The target is a PadR-family DNA-binding transcriptional regulator from Alicyclobacillaceae.

Target sequence: MAKDTSLPGKQNRHLPAFILLFLSKEDTHGGALWNRMNEMMPANWGIDSGAVYRVLRDLEERQCVTSYWNTEDTGPAKRIYHITPIGLDELKMWYEDICLRKKNLDFFIHEYESLNRIHEFNGETKE

Starting minibinder sequence: SEEEEKAYHEKYHYLMDENFDKILEEFLKKKGIKKGDYPWKGGNFDEKLDKEFEKFQKEFIKKLLQ

Computed backbone of the complex, before any changes:
């Protein structure tokens, strides 16, 4: 029987964390945030622009960011987002959560790699 | 061309910023989802619903570009 090639999971869980992180470094618009994520993150993340805007809307509703329109550049007007002190507090909470998750993921990876060594030692290739 | 793709990208994101609340409200209405039952509240994600919304938003923006 063929193996299932997909895994369940929420692939955009940390999108708010990265949006807040980028905004903590520079006020910018949703298009730029989307570009940065697709350029700076693994190609297989595949974030659609709707996800970015849904997160920005949620962050703004929770007062983690504010926005204003900038018409100084050539081309269409741009809505510039700015992280607030509430947003900086949330970003810190995301950092702490991500640190904990990284420790657990590192543990999983170490245990899996130990299994491969054990499997190779005791496993299918011995016979 | 690269110039055409850049112009399209900038216009697309301008329209998204300008219209996003309306796009979201119309999508939720079409799906029969009440405002209090907003599935993305608190940054949550729903893979199937996310894909449906992506299609809806792209169609919405495409009509605005005509």
């Amino acid at each position: 029987m063929a193996k299932d090639t997909s895994l369940p999971g929420k692939q955009n869980r940390h999108l708010p964390a990265f949006i807040l992180l980028f905004l903590s470094k520079e006020d910018t618009h949703g298009g730029a945030l989307w570009n940065r994520m697709n350029e700076m993150m693994p190609a297989n993340w595949g974030i659609d622009s709707g996800a970015v805007y849904r997160v920005l809307r949620d962050l703004e509703e929770r007062q983690c960011v504010t926005s204003y329109w900038n018409t100084e550049d050539t081309g269409p007007a741009k809505r510039i987002y700015h992280i607030t002190p509430i947003g900086l507090d949330e970003l810190k909470m995301w950092y702490e959560d991500i640190c904990l998750r990284k420790k657990n993921l590192d543990f999983f990876i170490h245990e899996y790699e130990s299994l491969n060594r054990i499997h190779e030692f005791n496993g299918e290739t011995k016979e | 061309s690269e110039e055409e793709e850049k112009a399209y990208h900038e216009k697309y994101h301008y329209l998204m910023d300008e219209n996003f609340d309306k796009i979201l409200e119309e999508f939720l209405k079409k799906k029969g989802i009440k405002k209090g039952d907003y599935p993305w509240k608190g940054g949550n994600f729903d893979e199937k619903l996310d894909k449906e919304f992506e299609k809806f938003q792209k169609e919405f923006i495409k009509k605005l570009l005509q």

All structures and changes in binding reported here are computed predictions, not measurements.

The first variant applies F45Y+D50K to the starting design, which serves as the initial template. Following these replacements, the complex is predicted to be less stable. In the template, binder loop residue F45 rests against target N12, while D50 in helix 2 forms a salt bridge with target R54. The variant cannot be placed reliably on the target. A lysine facing an arginine plausibly turns attraction into repulsion, although the effect of F45Y cannot be separated out.

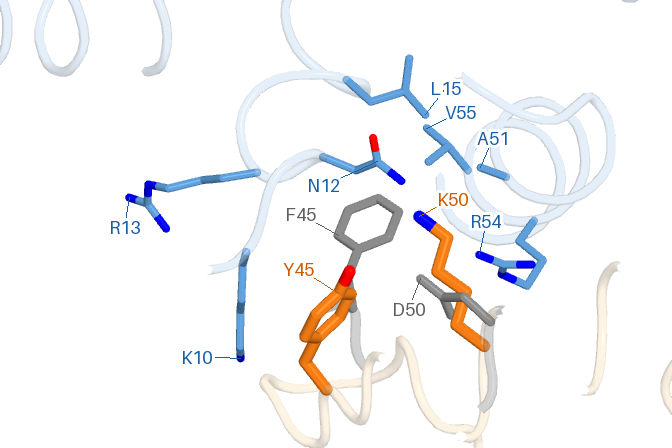
F45Y+D50K overlaid on the template's pose, with old side chains gray, new ones orange and target residues, including N12 and R54, blue. Here and below, any dashes link polar atoms that lie close in one sampled model; the description keeps to bonds found in a majority of the models.

The next variant carries E18R+D21G in helix 1, and its predicted binding is, in a word, worse. Binder E18 only grazes target W69 in the template, and D21 pairs with target R57. No dependable binding geometry emerges after the change. Glycine may destabilize the helix, and the added positive charge may be unwelcome near target R57, but neither explanation is tested alone.

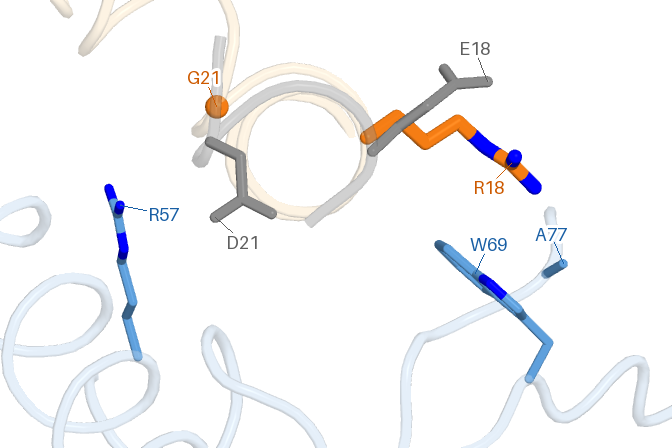
E18R+D21G with target R57, W69 and A77.

The model suggests that D17Y+G42S hinders recognition of the target. Binder D17, in helix 1, lies against target Y53, W69 and R79 and hydrogen-bonds to Y81, while the backbone of binder loop residue G42 bonds to target D58. The variant's placement is uncertain. Tyrosine may be too large for the space around D17, or serine may disturb a loop shape that glycine permits. The template is unchanged.

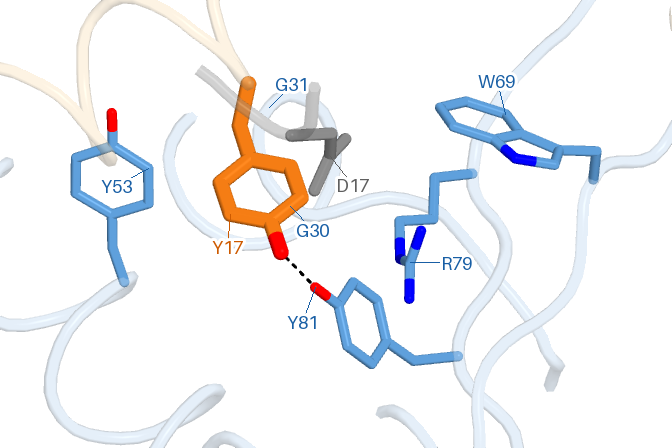
D17Y among target Y53, W69, R79 and Y81.

E18V+E54Y is expected to strengthen the complex. In helix 1, V18 packs against target W69, which the glutamate scarcely reaches. In helix 2, Y54 keeps the contact that E54 makes with target D48, but without bringing two negative charges together. Better nonpolar packing and relief of repulsion are both reasonable sources of the gain, which comes even though binder D17 loses its packing against target Y53. This variant becomes the template.

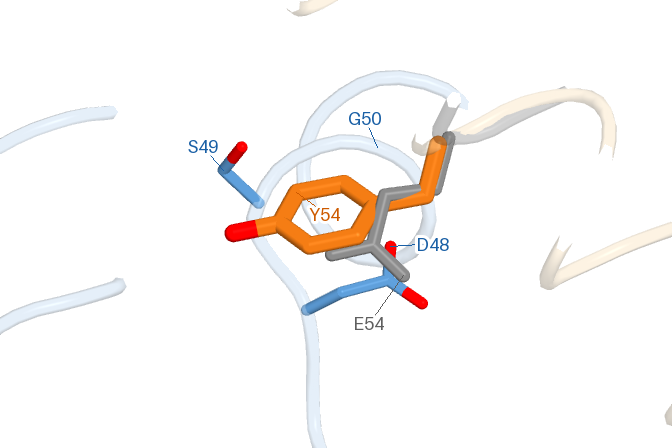
E54Y beside target D48, S49 and G50.

Following H13F in helix 1, the modelled complex is far more stable. Binder H13 contacts target G31 and W34 and hydrogen-bonds to Y53. F13 gives up the hydrogen bonding but packs against G31, W34, S49 and Y53, and binder D17 regains its contact with target Y53. Because the replacement is made alone, the gain belongs to it. This patch, with aromatic side chains beside a glycine, appears to reward a broad nonpolar ring more than a polar one. H13F is carried forward.

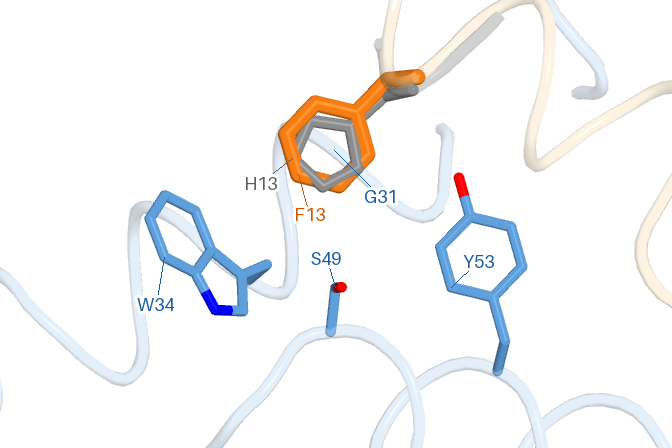
H13F with target G31, W34, S49 and Y53.

For F13T+F20M, the prediction is best summed up as far worse. Both template phenylalanines lie in helix 1 and touch target Y53, with F13 also covering target G31, W34 and S49, and F20 reaching target R54. The variant has no well-defined bound arrangement. Threonine is probably too small to cover the same surface, and methionine offers a flexible chain in place of a flat ring. Their shares of the loss are unknown.

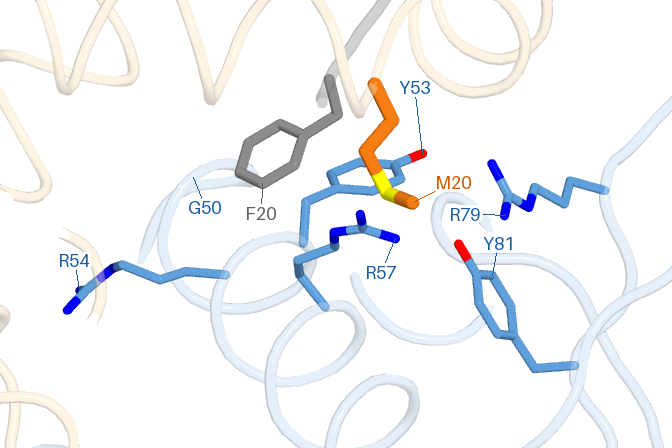
F20M near target Y53, R54 and R57.

The model suggests that D50R greatly hinders recognition of the target. This single replacement in helix 2 removes the carboxylate that pairs with target R54 and puts a positive charge in its place. No new contacts can be assigned with confidence, but the lost salt bridge, perhaps compounded by repulsion, is a likely cause. The template keeps D50.

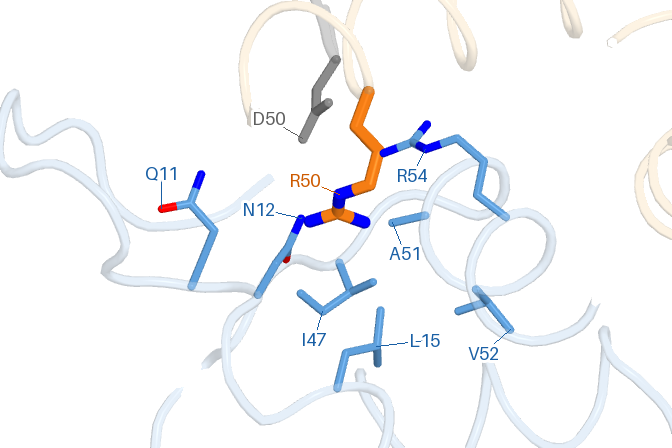
D50R overlaid on the template's pose, near target Q11, A51 and R54.

K35Y+Q57K is expected to make the complex stronger. Binder loop residue K35 has no steady partner, whereas Y35 lies against target R57 and E61 and hydrogen-bonds to E61. In helix 2, binder K57 retains the glutamine's hydrogen bond to target S49 and exchanges a bond to the G50 backbone for a salt bridge with D48. Binder F45 meanwhile loses contact with target N12. Either the added loop contact or the complementary charge could account for the gain, and both replacements enter the template.

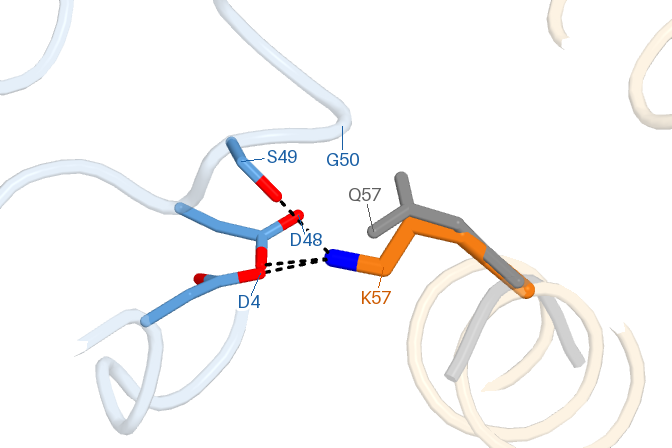
Q57K with target D48, S49 and G50.

Following F13S+D50N, the complex is predicted to be far less stable. Serine removes the helix 1 ring that covers target G31, W34, S49 and Y53. Asparagine keeps roughly the shape of binder D50 but lacks the charge needed for a salt bridge with target R54. The model finds no convincing placement, and with two interactions altered together, the loss cannot be assigned to either one.

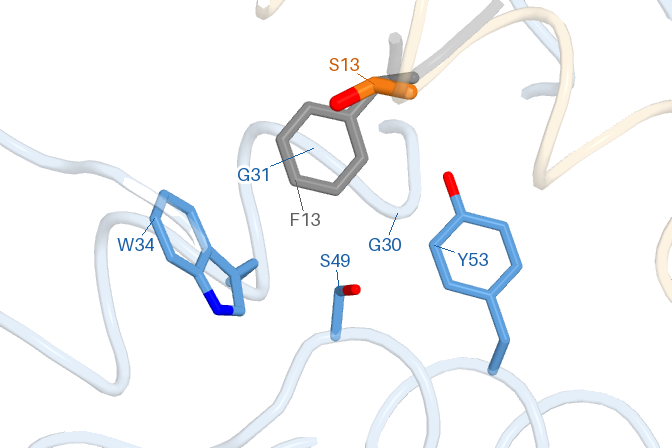
F13S overlaid on the template's pose, with target G31, W34, S49 and Y53.

The computed verdict on D50W is, in short, much worse. Tryptophan can stack against arginine in other settings, but here the salt bridge from binder D50 to target R54 gives way to no reliable bound structure. The result suggests that a large penalty does not require charge reversal, since a bulky neutral side chain also incurs one.

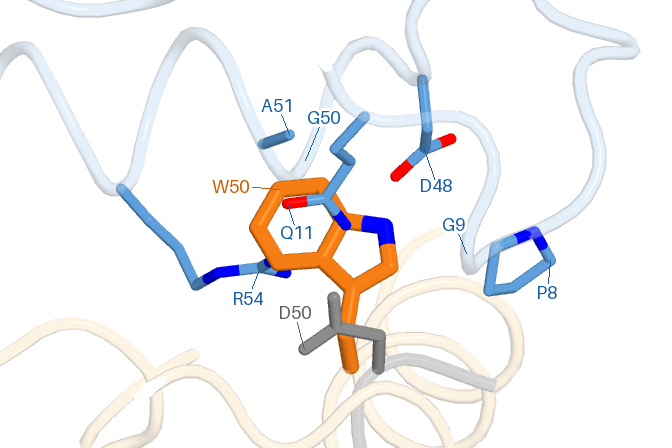
D50W overlaid on the template's pose, near target P8, Q11 and R54.

The model suggests that F13L+Y14R strongly impairs recognition. Next to binder F13 and its patch around target W34, binder Y14 rests against target W69, P76 and A77. The variant's contacts cannot be resolved. Leucine preserves hydrophobicity but not the flat ring, and arginine brings a charge to a largely nonpolar surface. Either could spoil the fit of helix 1, so the pair does not establish whether leucine alone is tolerated.

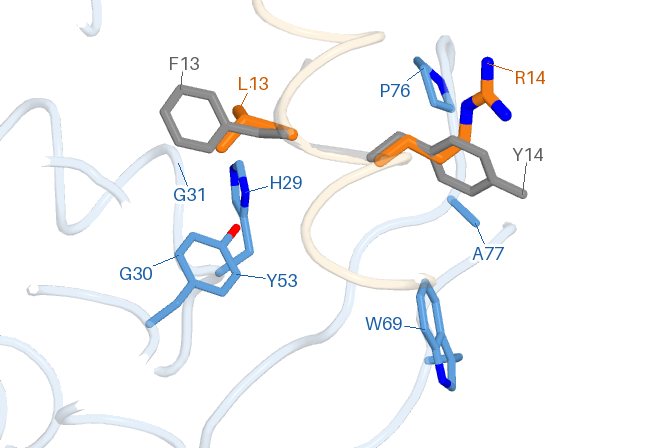
F13L+Y14R overlaid on the template's pose, with target G31, Y53, W69 and P76.

D50F is expected to weaken the complex severely. Phenylalanine is smaller than tryptophan, yet it is equally unable to replace the ionic pairing with target R54, and the binding mode is again undetermined. The side chain that suits binder position 13 thus does not suit position 50, presumably because the facing target residue calls for an opposite charge.

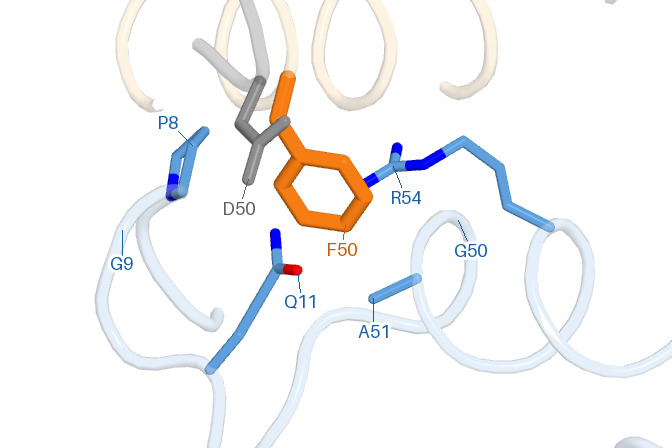
D50F overlaid on the template's pose, near target G50, A51 and R54.

Following E5I+Y54E, the computed complex is less stable. Binder position 5, in helix 1, makes no lasting target contact with either side chain. Binder E54 still touches target D48 and adds a hydrogen bond to the target G50 backbone, but it restores the close approach of like charges. The binder shifts, losing the bonds from its Y12, G42 and K57 to target S49, D58 and D48, respectively. Repulsion at D48 is the more evident explanation, though E5I may contribute. The template retains E5 and Y54.

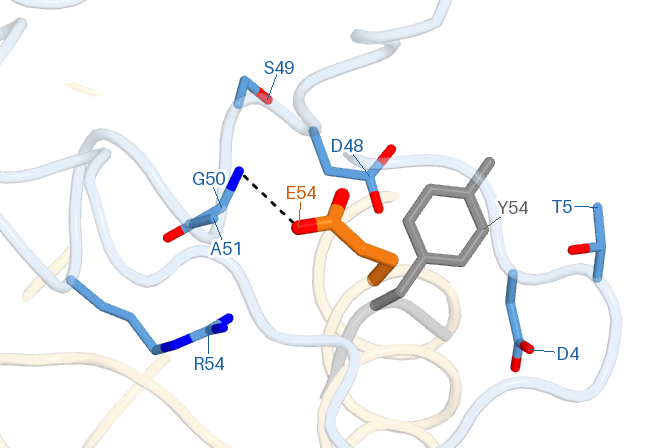
Y54E beside target D48, S49 and G50.

In a word, predicted binding with K51H+F53W is worse. Both sites lie in helix 2, where neither K51 nor H51 engages the target steadily. Binder F53 packs against target R54, whereas W53 instead touches target G50 and hydrogen-bonds to D48. Packing is also lost between binder M16 and target S49, and between binder Y54 and target D48. The larger ring may gain its hydrogen bond at the expense of the surrounding fit, although it is not tested alone.

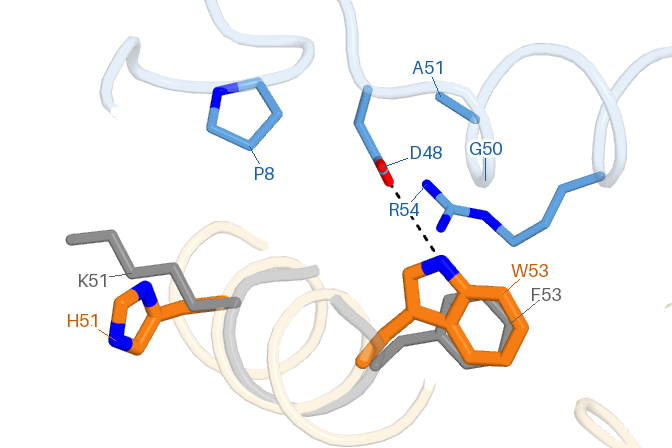
K51H+F53W with target D48, G50 and R54.

The model suggests that D50Y sharply reduces recognition of the target. Tyrosine offers a hydroxyl for hydrogen bonding but no negative charge to pair with target R54, and the variant yields no trustworthy docked structure. Together with the arginine, tryptophan and phenylalanine replacements, this points to a need for a small acidic side chain at binder position 50, with size and charge not fully separated.

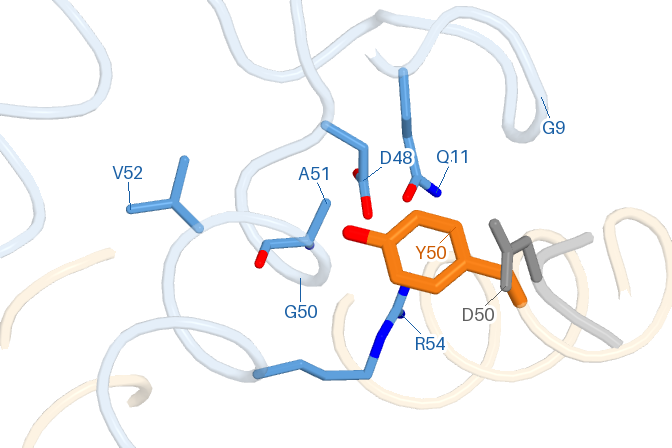
D50Y overlaid on the template's pose, near target Q11, A51 and R54.

H9M+D21E, both in helix 1, is expected to strengthen the complex. In the current template, binder H9 hydrogen-bonds to target N35, whereas M9 packs against target W34. Binder E21 only brushes target R57, giving up the salt bridge made by D21, and binder Y12 gains packing against target S49. Methionine's pliable nonpolar chain against the indole ring is a plausible source of the gain, though the pair is not separated. The salt bridge at position 21 appears dispensable here, and this variant becomes the template.

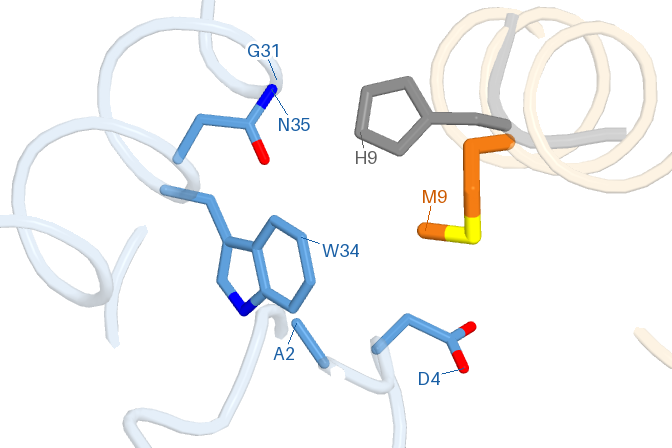
H9M with target G31, W34 and N35.

Following Y12F+K41L, the complex is predicted to be less stable. In helix 1, binder Y12 lies against target D4 and S49 and hydrogen-bonds to S49, but F12, lacking the hydroxyl, hardly meets S49. Binder loop position 41 makes only marginal contact with target D58 before and after, yet neighboring G42 loses its backbone bond to D58. Binder F53 gains contact with target G50. Either lost hydrogen bond could explain the decline, and the template stands.

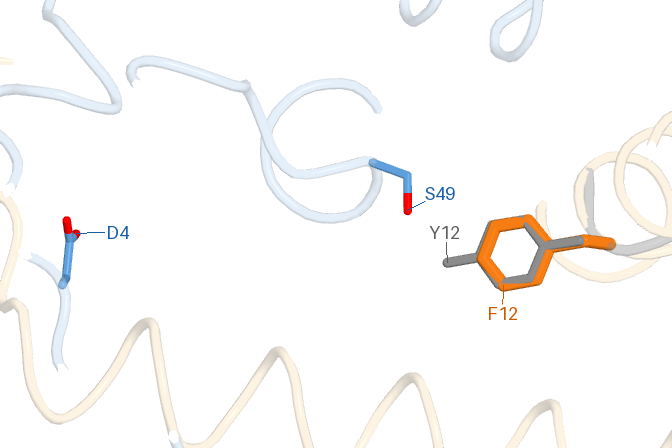
Y12F beside target D4 and S49.

The best design overall carries H9M+H13F+E18V+D21E+K35Y+E54Y+Q57K. It is predicted to bind far better than the starting design, and its interface is modelled with confidence.

Final sequence: SEEEEKAYMEKYFYLMDVNFEKILEEFLKKKGIKYGDYPWKGGNFDEKLDKEFYKFKKEFIKKLLQ

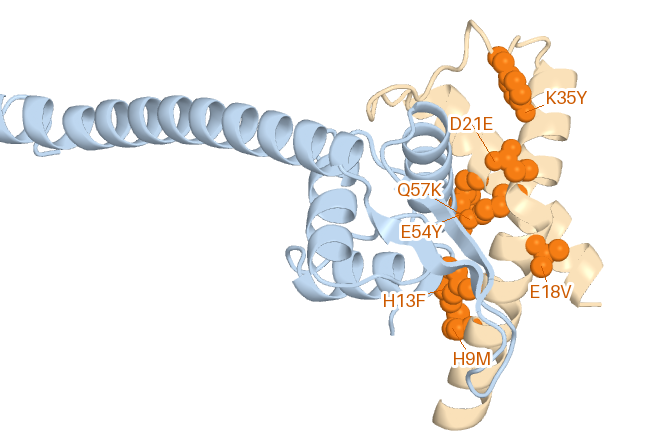
The whole final complex, with the target pale blue, the binder pale orange and side chains that differ from the start shown as orange spheres.

The predictions most clearly favor two binder features, each supported by single replacements: phenylalanine at position 13, against target G31, W34, S49 and Y53, and aspartate at position 50, paired with target R54.

Support for the other positions comes from paired replacements and modelled contacts. In helix 1, the favored design has nonpolar or aromatic packing from M9 to target W34, Y14 to target P76 and A77, V18 to target W69, and F20 to target Y53 and R54. It also keeps the Y12 hydroxyl for target S49 and a compact, polar D17 beside target Y53 and R79. In helix 2, F53 rests on target R54, while neutral Y54 and positive K57 meet target D48. The loop keeps G42, with its backbone bond to target D58. The role of binder Y35 is less certain, because its earlier contacts do not appear in the final interface.

The predictions disfavor bulky or positive side chains at binder position 50. Less decisively, they also argue against removing the rings at positions 13, 14 and 20, enlarging positions 17 or 53, and placing an acid at position 54 next to target D48.